Scientist: The target is 5-hydroxyisourate hydrolase from Elsinoe: MTSENRPFITCHVLDQTRGKPASSVPVTLQLVEPANTFDATFTAQTDDNGRVSAWTQSITPQDVVYRIQKDGAVPGTEKLKWRIVFETEKYWKGTQTESFYPEVEIKFYTDLAQTHFHVPLLLGPWGFTTYRGS

The starting design is a 73-residue minibinder: GNDDGISVSVTFRVTRKSSGNYVLDVHIRFVDEDNPGASKSIDISMENPDPDVLRRIAYYIAEDAEASEVREV

A model of the two together, with the target as the first chain:
């Protein structure tokens, strides 16, 4: 409910052809800007509800943002650029569905004022939609 | 979701194309309840042969957005 207890970056994958969550989709999240940031790649798989709410690494995306701020490495725009990659081909093969896309990659910004950013993916084999979620 | 003064509403429509497929159109609106003129919105459209699948998608979108209003038009 409140943004104060929500993980910094989350995502959700919904299968558009079935109207159901897409479970067990591997997801990789990486900080792109500032470039060459150590220990800034995160992985997970979507759960039974199609969500990633926690990353498998011992440090979190929020920890990396905190380190960037302490190190004085915040870009002049005060926005950080991220890349999230959904390995969707494995999902479609598991349902015997052919997909135009081998994966879906989305770049997005986070700012320093907000504490939660959500990336929904409405996934079809021949098209997809993403938007800034809640 | 309304504790910060932002409300989310979802309206959607399912229509049948002449081809026999159905189209879902979803409108998601984020409204600052203290300043309604500062609203933002997202429009999403997709097709499926099964209108019940499209309605499930609309409700999943609304749930994911924590919408306080959901309406089929």
């Amino acid at each position: 409910m409140t943004s104060e207890n929500r993980p910094f970056i989350t995502c959700h994958v919904l299968d558009q052809t079935r109207g159901k969550p897409a479970s067990s989709v591997p997801v990789t999240l990486q900080l792109v800007e500032p470039a060459n940031t150590f220990d800034a790649t995160f992985t997970a798989q979507t759960d039974d509800n199609g969500r990633v709410s926690a990353w498998t690494q011992s440090i979190t995306p929020q920890d990396v943002v905190y380190r960037i701020q302490k190190d004085g490495a915040v870009p002049g725009t005060e926005k950080l650029k991220w890349r999230i990659v959904f390995e969707t081909e494995k999902y479609w093969k598991g349902t015997q569905t052919e997909s135009f896309y081998p994966e879906v990659e989305i770049k997005f910004y986070t700012d320093l004022a907000q504490t939660h950013f959500h990336v929904p993916l409405l996934l079809g084999p021949w098209g997809f939609t993403t938007y800034r979620g809640s | 979701g309304n504790d910060d003064g932002i409300s989310v509403s979802v309206t959607f429509r399912v229509t049948r194309k002449s081809s026999g497929n159905y189209v879902l159109d979803v409108h998601i609106r984020f409204v600052d309840e203290d300043n309604p003129g500062a609203s933002k919105s997202i429009d999403i459209s997709m097709e499926n042969p099964d209108p019940d699948v499209l309605r499930r998608i609309a409700y999943y979108i609304a749930e994911d957005a924590e919408a306080s209003e959901v309406r089929e038009v």

How does it sit?

Colleague: Its helix lies across the target's H12, L14 and R18 to P21, while its strands meet Q16, L122, T129 and Y131. Every structure and outcome here is computed, with no experiment behind it. This design is our template until a variant scores above it.

Scientist: Round one is I57K+Y60F+A65G. The binder's I57 and Y60 rest on the target's L14 and G19, and A65's backbone hydrogen-bonds to S134.

Colleague: Predicted binding is sharply reduced, with no reliable placement on the target. Burying lysine's charge could be costly, though the mutations can't be separated.

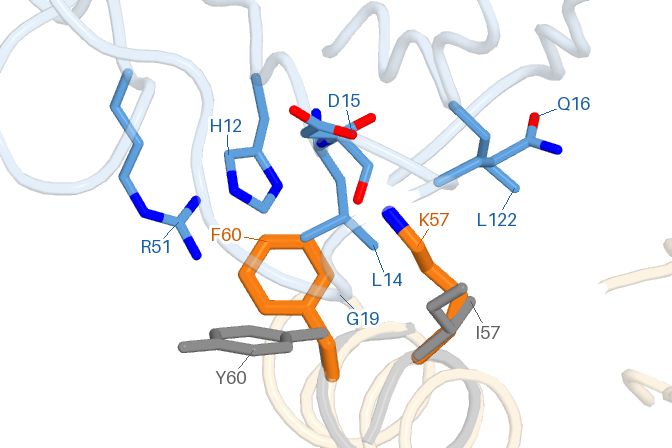
Y60F and I57K overlaid on the template's pose near target L14, Q16 and G19, with old side chains gray, new ones orange and target residues blue. The close-ups each come from a single predicted structure, whose polar contacts are dashed; the text counts only contacts that most of the models share.

Scientist: What about A65D alone, at that S134 contact?

Colleague: It is computed to be highly unfavorable, and no dependable pose emerges. S134 ends the target chain, so its terminal carboxylate may repel aspartate.

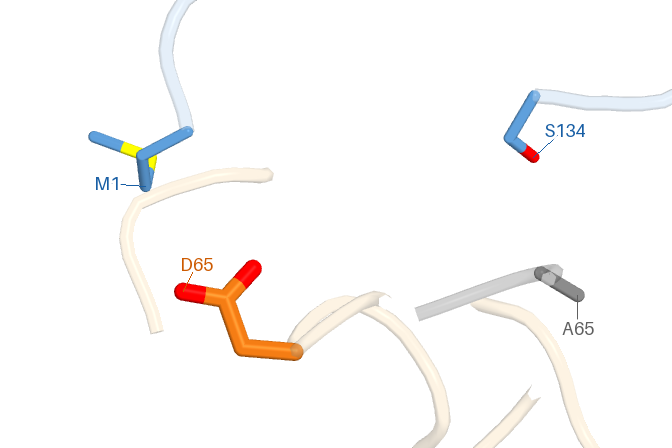
A65D overlaid on the template's pose near target M1 and S134.

Scientist: I57V+Y60A+D64E? The first two cover the target's L14 and G19. D64 hydrogen-bonds to its H12 and H118 and forms a salt bridge with R51.

Colleague: Predicted affinity is lower. E64 keeps those partners, but the smaller V57 and A60 let go of G19 and P21, so thinner packing is the likely cost.

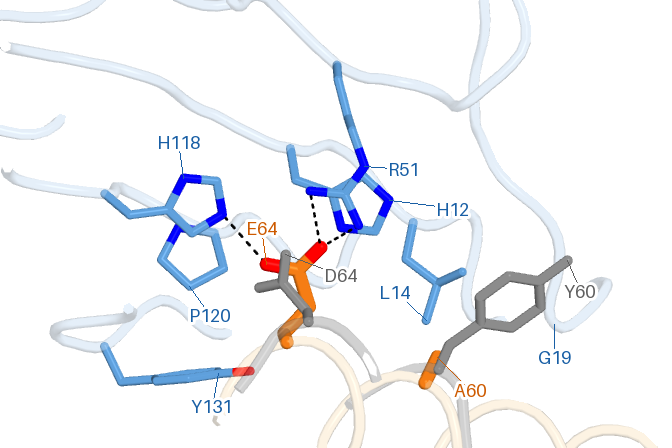
D64E and Y60A near target H12, L14, R51 and H118.

Scientist: Next is K40D+I44A+D52E. Only I44 has lasting contacts, with the target's L122, T129 and Y131.

Colleague: The predicted effect is strongly negative. A44 just grazes L122 and T129, and the other two still make no stable contact. Hollowing out a hydrophobic patch probably hurts, though the added acid may contribute.

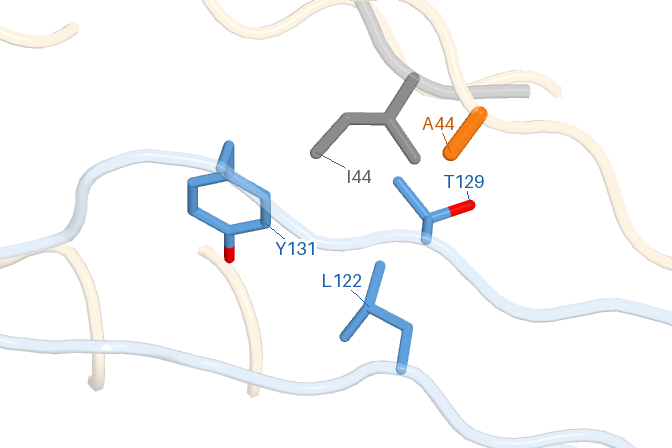
I44A near target L122, T129 and Y131.

Scientist: And F30E+D64P+E66D? F30 brushes the target's R132 and S134, D64 holds the histidines and R51, and E66 has no regular partner.

Colleague: It scores far below the template, without a trustworthy pose. Proline removes the carboxylate and could distort the helix, while losing F30 might disturb the binder's fold.

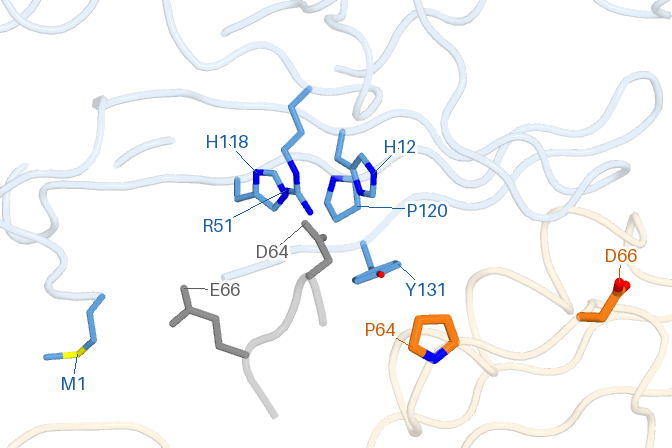
D64P and E66D overlaid on the template's pose near target H12, R51 and H118.

Scientist: Take F30T+I44F+D64E, changing that light F30 contact, the packing against L122 and Y131, and the histidines' partner.

Colleague: Predicted binding is greatly reduced, and the docking is uncertain. E64 kept its contacts earlier, so I suspect crowding by F44 or the loss of F30.

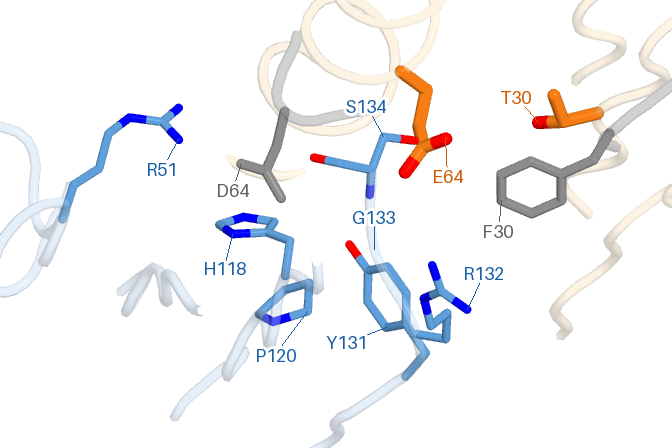
D64E and F30T overlaid on the template's pose near target R51, H118 and R132.

Scientist: D64L by itself, facing H12, H118 and R51?

Colleague: Predicted affinity is much lower, with no credible pose. Leucine is similar in size but offers neither charge nor side-chain hydrogen bonds, which suggests this spot needs polar chemistry.

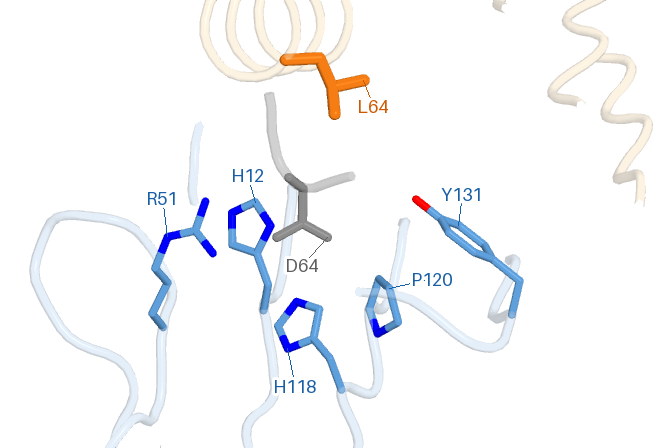
D64L overlaid on the template's pose near target H12, R51 and H118.

Scientist: How about I57Q+Y60F, both from the patch around the target's L14 and G19?

Colleague: Predicted binding is essentially unchanged, so the template stays. The binder shifts: Q57 meets G19 and K20, F60 meets H12, L14 and N49, and I44 leaves T129 and Y131. The binder's M46 moves onto L14, perhaps compensating.

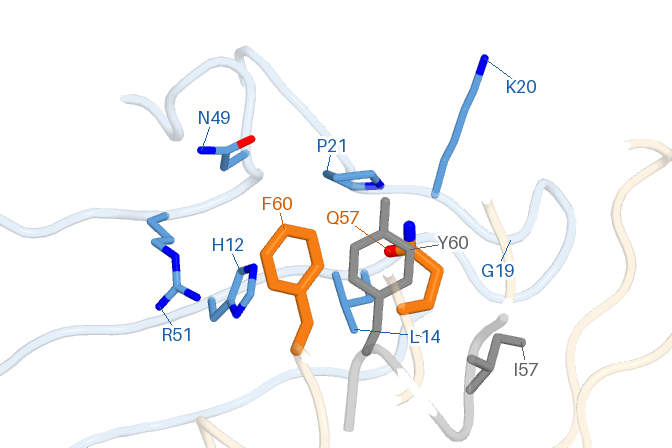
Y60F and I57Q near target H12, L14, K20 and N49.

Scientist: Then I57L, where isoleucine touches L14, Q16 and G19?

Colleague: Predicted binding is improved, and this becomes the template. L57 keeps the same partners, and the binder's Y60 gains the target's K20. Leucine may fit more comfortably, and it generally suits helices better.

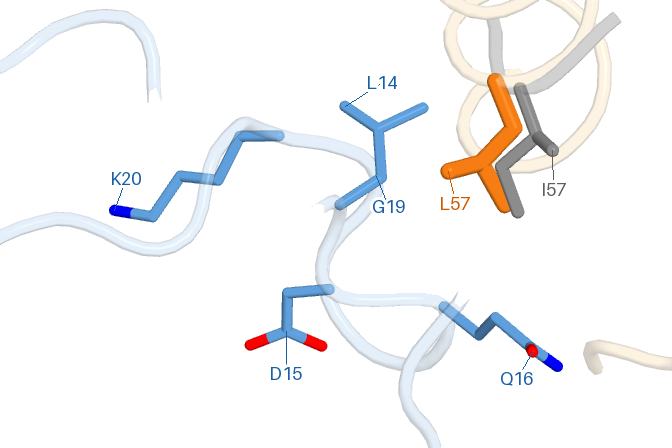
I57L near target L14, Q16 and G19.

Scientist: K40Y changes a strand residue with no persistent target contact. What happens?

Colleague: It scores below the template. Y40 finds no partner either. Contacts shuffle elsewhere, with the binder's I44 losing Y131 and N48 losing Q16, but nothing at position 40 explains why.

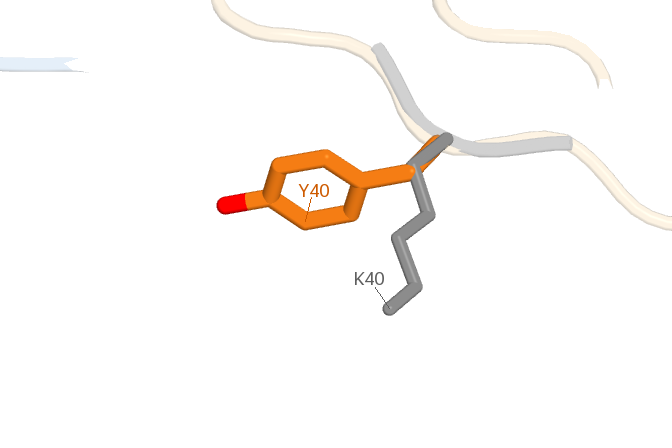
K40Y with the old binder overlaid on the new pose, and no target residue near enough to draw.

Scientist: What of N2P+D4P, in the binder's opening loop? N2 skims the target's T2, and D4 forms a salt bridge with R6.

Colleague: The predicted effect is positive, and both carry forward. P2 rests on S134 and P4 on S3, while the backbones of G1 and P2 hydrogen-bond to R6. The prolines may stiffen the loop in a useful shape.

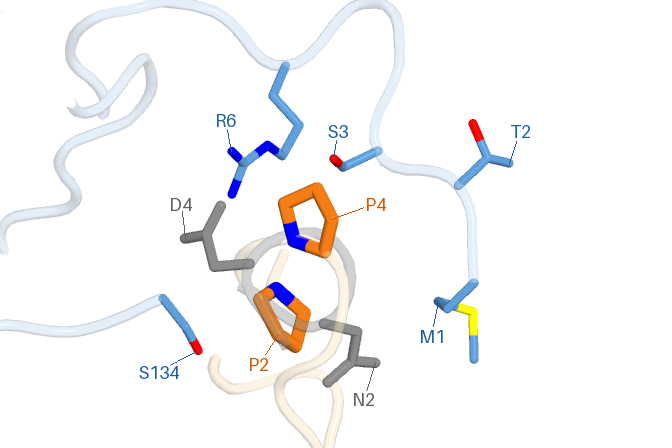
N2P and D4P near target S3, R6 and S134.

Scientist: Now I42L+R56Q+L57F. I42 touches the target's Y131, R56 hydrogen-bonds to the backbone of R18 and G19, and L57 covers L14, Q16 and G19.

Colleague: That is computed to be very unfavorable. L42 keeps Y131 and F57 adds D15 and L122, but Q56 loses its hold, as does the binder's N48 on Q16. Extra bulk apparently can't replace those hydrogen bonds.

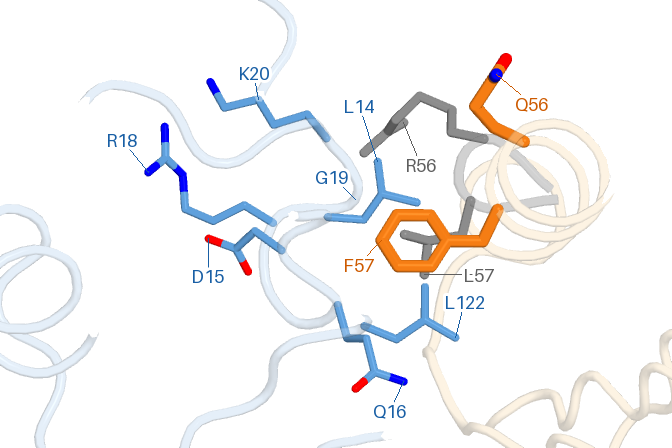
L57F and R56Q near target L14, Q16, R18 and G19.

Scientist: P2W+I61T? P2 contacts the target's R6 and S134, and I61 sits against L122.

Colleague: Predicted affinity is far lower, and no convincing pose appears. Tryptophan may disrupt the loop, or threonine may be too small and polar for L122.

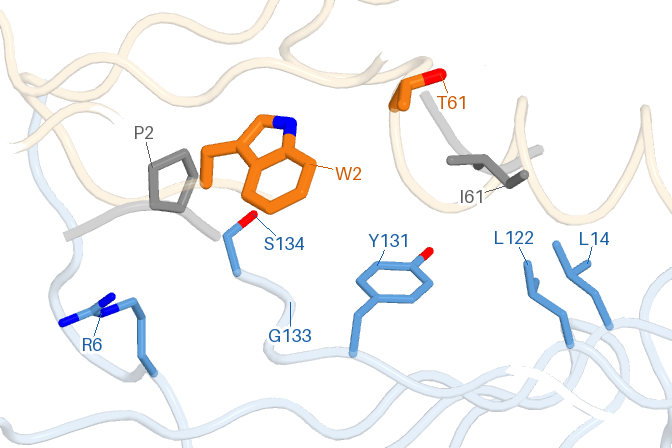
P2W and I61T overlaid on the template's pose near target R6, L122 and S134.

Scientist: And Y60Q, replacing the ring that lies on L14, K20 and P21?

Colleague: Predicted binding is heavily reduced. The pose moves, Q60 rests only on H12, and the binder's opening loop releases R6. Position 60 seems to need a hydrophobic group over L14.

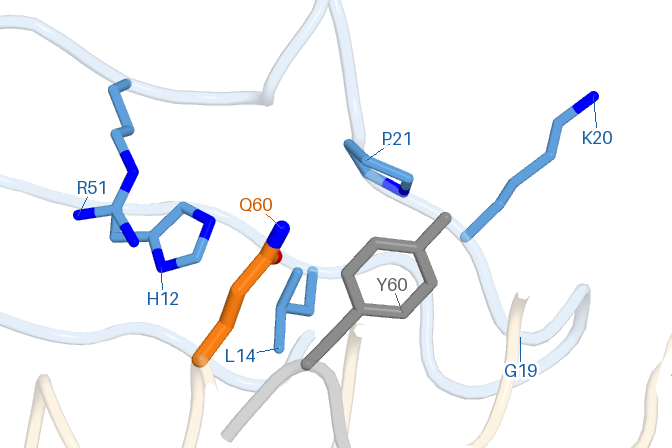
Y60Q near target H12, L14, K20 and P21.

Scientist: Consider P2N+S7T+L57V. P2 meets R6 and S134, the binder's S7 has no firm contact, and L57 meets L14, Q16 and G19.

Colleague: The predicted effect is negative. N2 hardly reaches its partners, T7 adds nothing, and V57 loses G19, as it did before. Either loss could explain it.

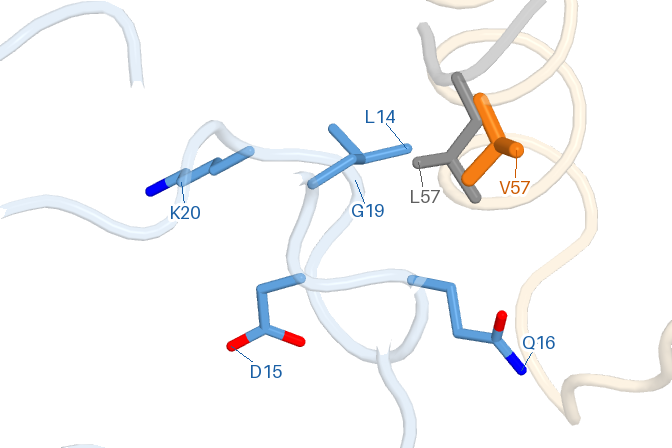
L57V near target L14, Q16 and G19.

Scientist: What about K40Y+Y60L+A65N? K40 stays off the target, Y60 covers L14, K20 and P21, and A65 holds S134 through its backbone.

Colleague: It scores above the template and replaces it. L60 retains L14 and K20, and N65 adds hydrogen bonds to Y131 and S134. Unlike aspartate, its neutral amide can donate them, a plausible source of the gain. Y40 still has no partner and was unfavorable alone, but individual credit remains uncertain.

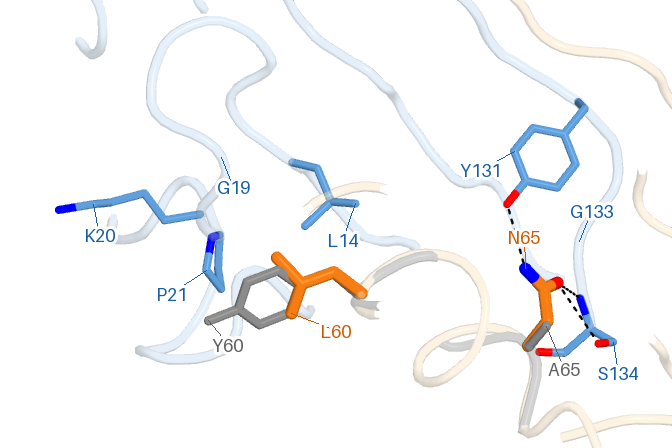
Y60L and A65N near target L14, K20, Y131 and S134.

Scientist: A38L+I42V+D43R? Of these, only I42 consistently touches the target, at Y131.

Colleague: Predicted affinity is about level, so we keep the template. V42 still reaches Y131 and the others stay unengaged, which probably explains the tolerance.

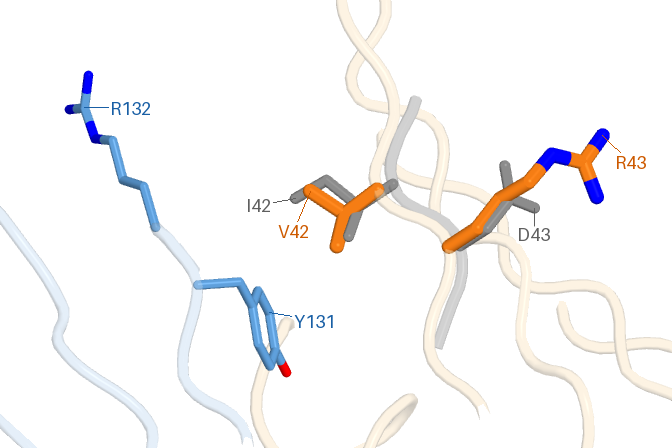
I42V and D43R near target Y131 and R132.

Scientist: And P2N+V53F, where P2 rests on S134 and V53 on R18?

Colleague: Predicted binding is markedly reduced. N2 loses contact. F53 spreads over Q16 to G19, while the binder's N48 loses its hydrogen bonds to Q16 and T17. The ring may be wedging N48 away, though P2N could share the blame.

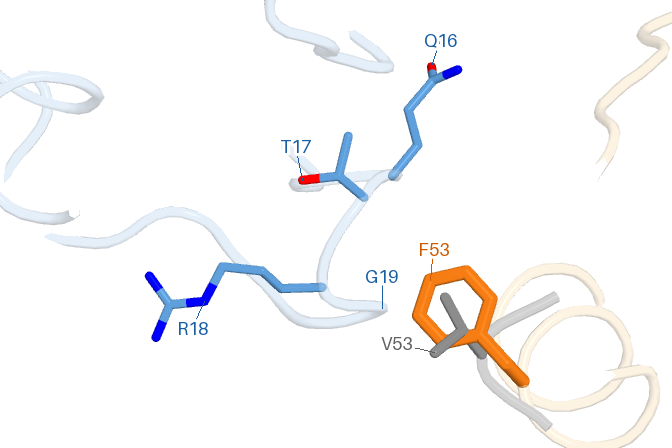
V53F near target Q16, T17, R18 and G19.

Scientist: How does I28L+D64S+N65L fare? I28 touches Y131, D64 holds H12, H118 and R51, and N65 hydrogen-bonds to Y131 and S134.

Colleague: It scores well below the template. L28 keeps Y131, but S64 loses the R51 salt bridge and L65 has no side-chain hydrogen bonds. Those polar losses are the likeliest cause.

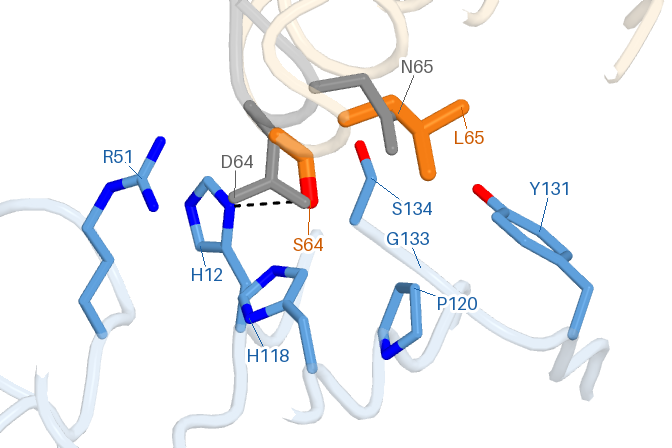
D64S and N65L near target H12, R51, Y131 and S134.

Scientist: Which design is best overall?

Colleague: The one carrying N2P+D4P+K40Y+I57L+Y60L+A65N, with a confidently modelled interface and predicted binding far above the start: GPDPGISVSVTFRVTRKSSGNYVLDVHIRFVDEDNPGASYSIDISMENPDPDVLRRLAYLIAEDNEASEVREV

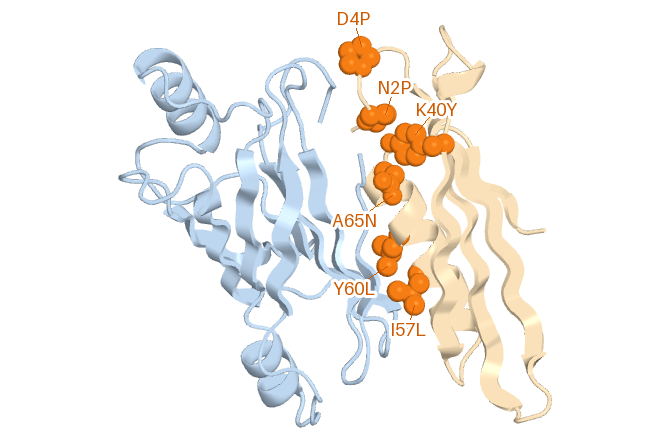
The final complex, with the target pale blue, the binder pale orange and side chains that differ from the start as orange spheres.

Scientist: So what does this target want from a binder?

Colleague: The predictions favor a hydrophobic center with polar anchors around it. Leucines at binder positions 57 and 60 cover the target's L14, isoleucines at 44 and 61 meet L122, and aliphatic residues at 28 and 42 meet Y131. An acid at 64 faces H12, H118 and R51, and a neutral asparagine at 65 pairs with Y131 and S134. N48 and R56 hold the target's backbone from Q16 to G19, and prolines at 2 and 4 suit the loop beside R6.

They disfavor aspartate at 65, glutamine at 60 and leucine at 64. Variants that shrink 44 or 61, or put phenylalanine at 44, 53 or 57, also do poorly, though always alongside other mutations. Added contact is no predicted gain in itself when it comes at the cost of the polar anchors.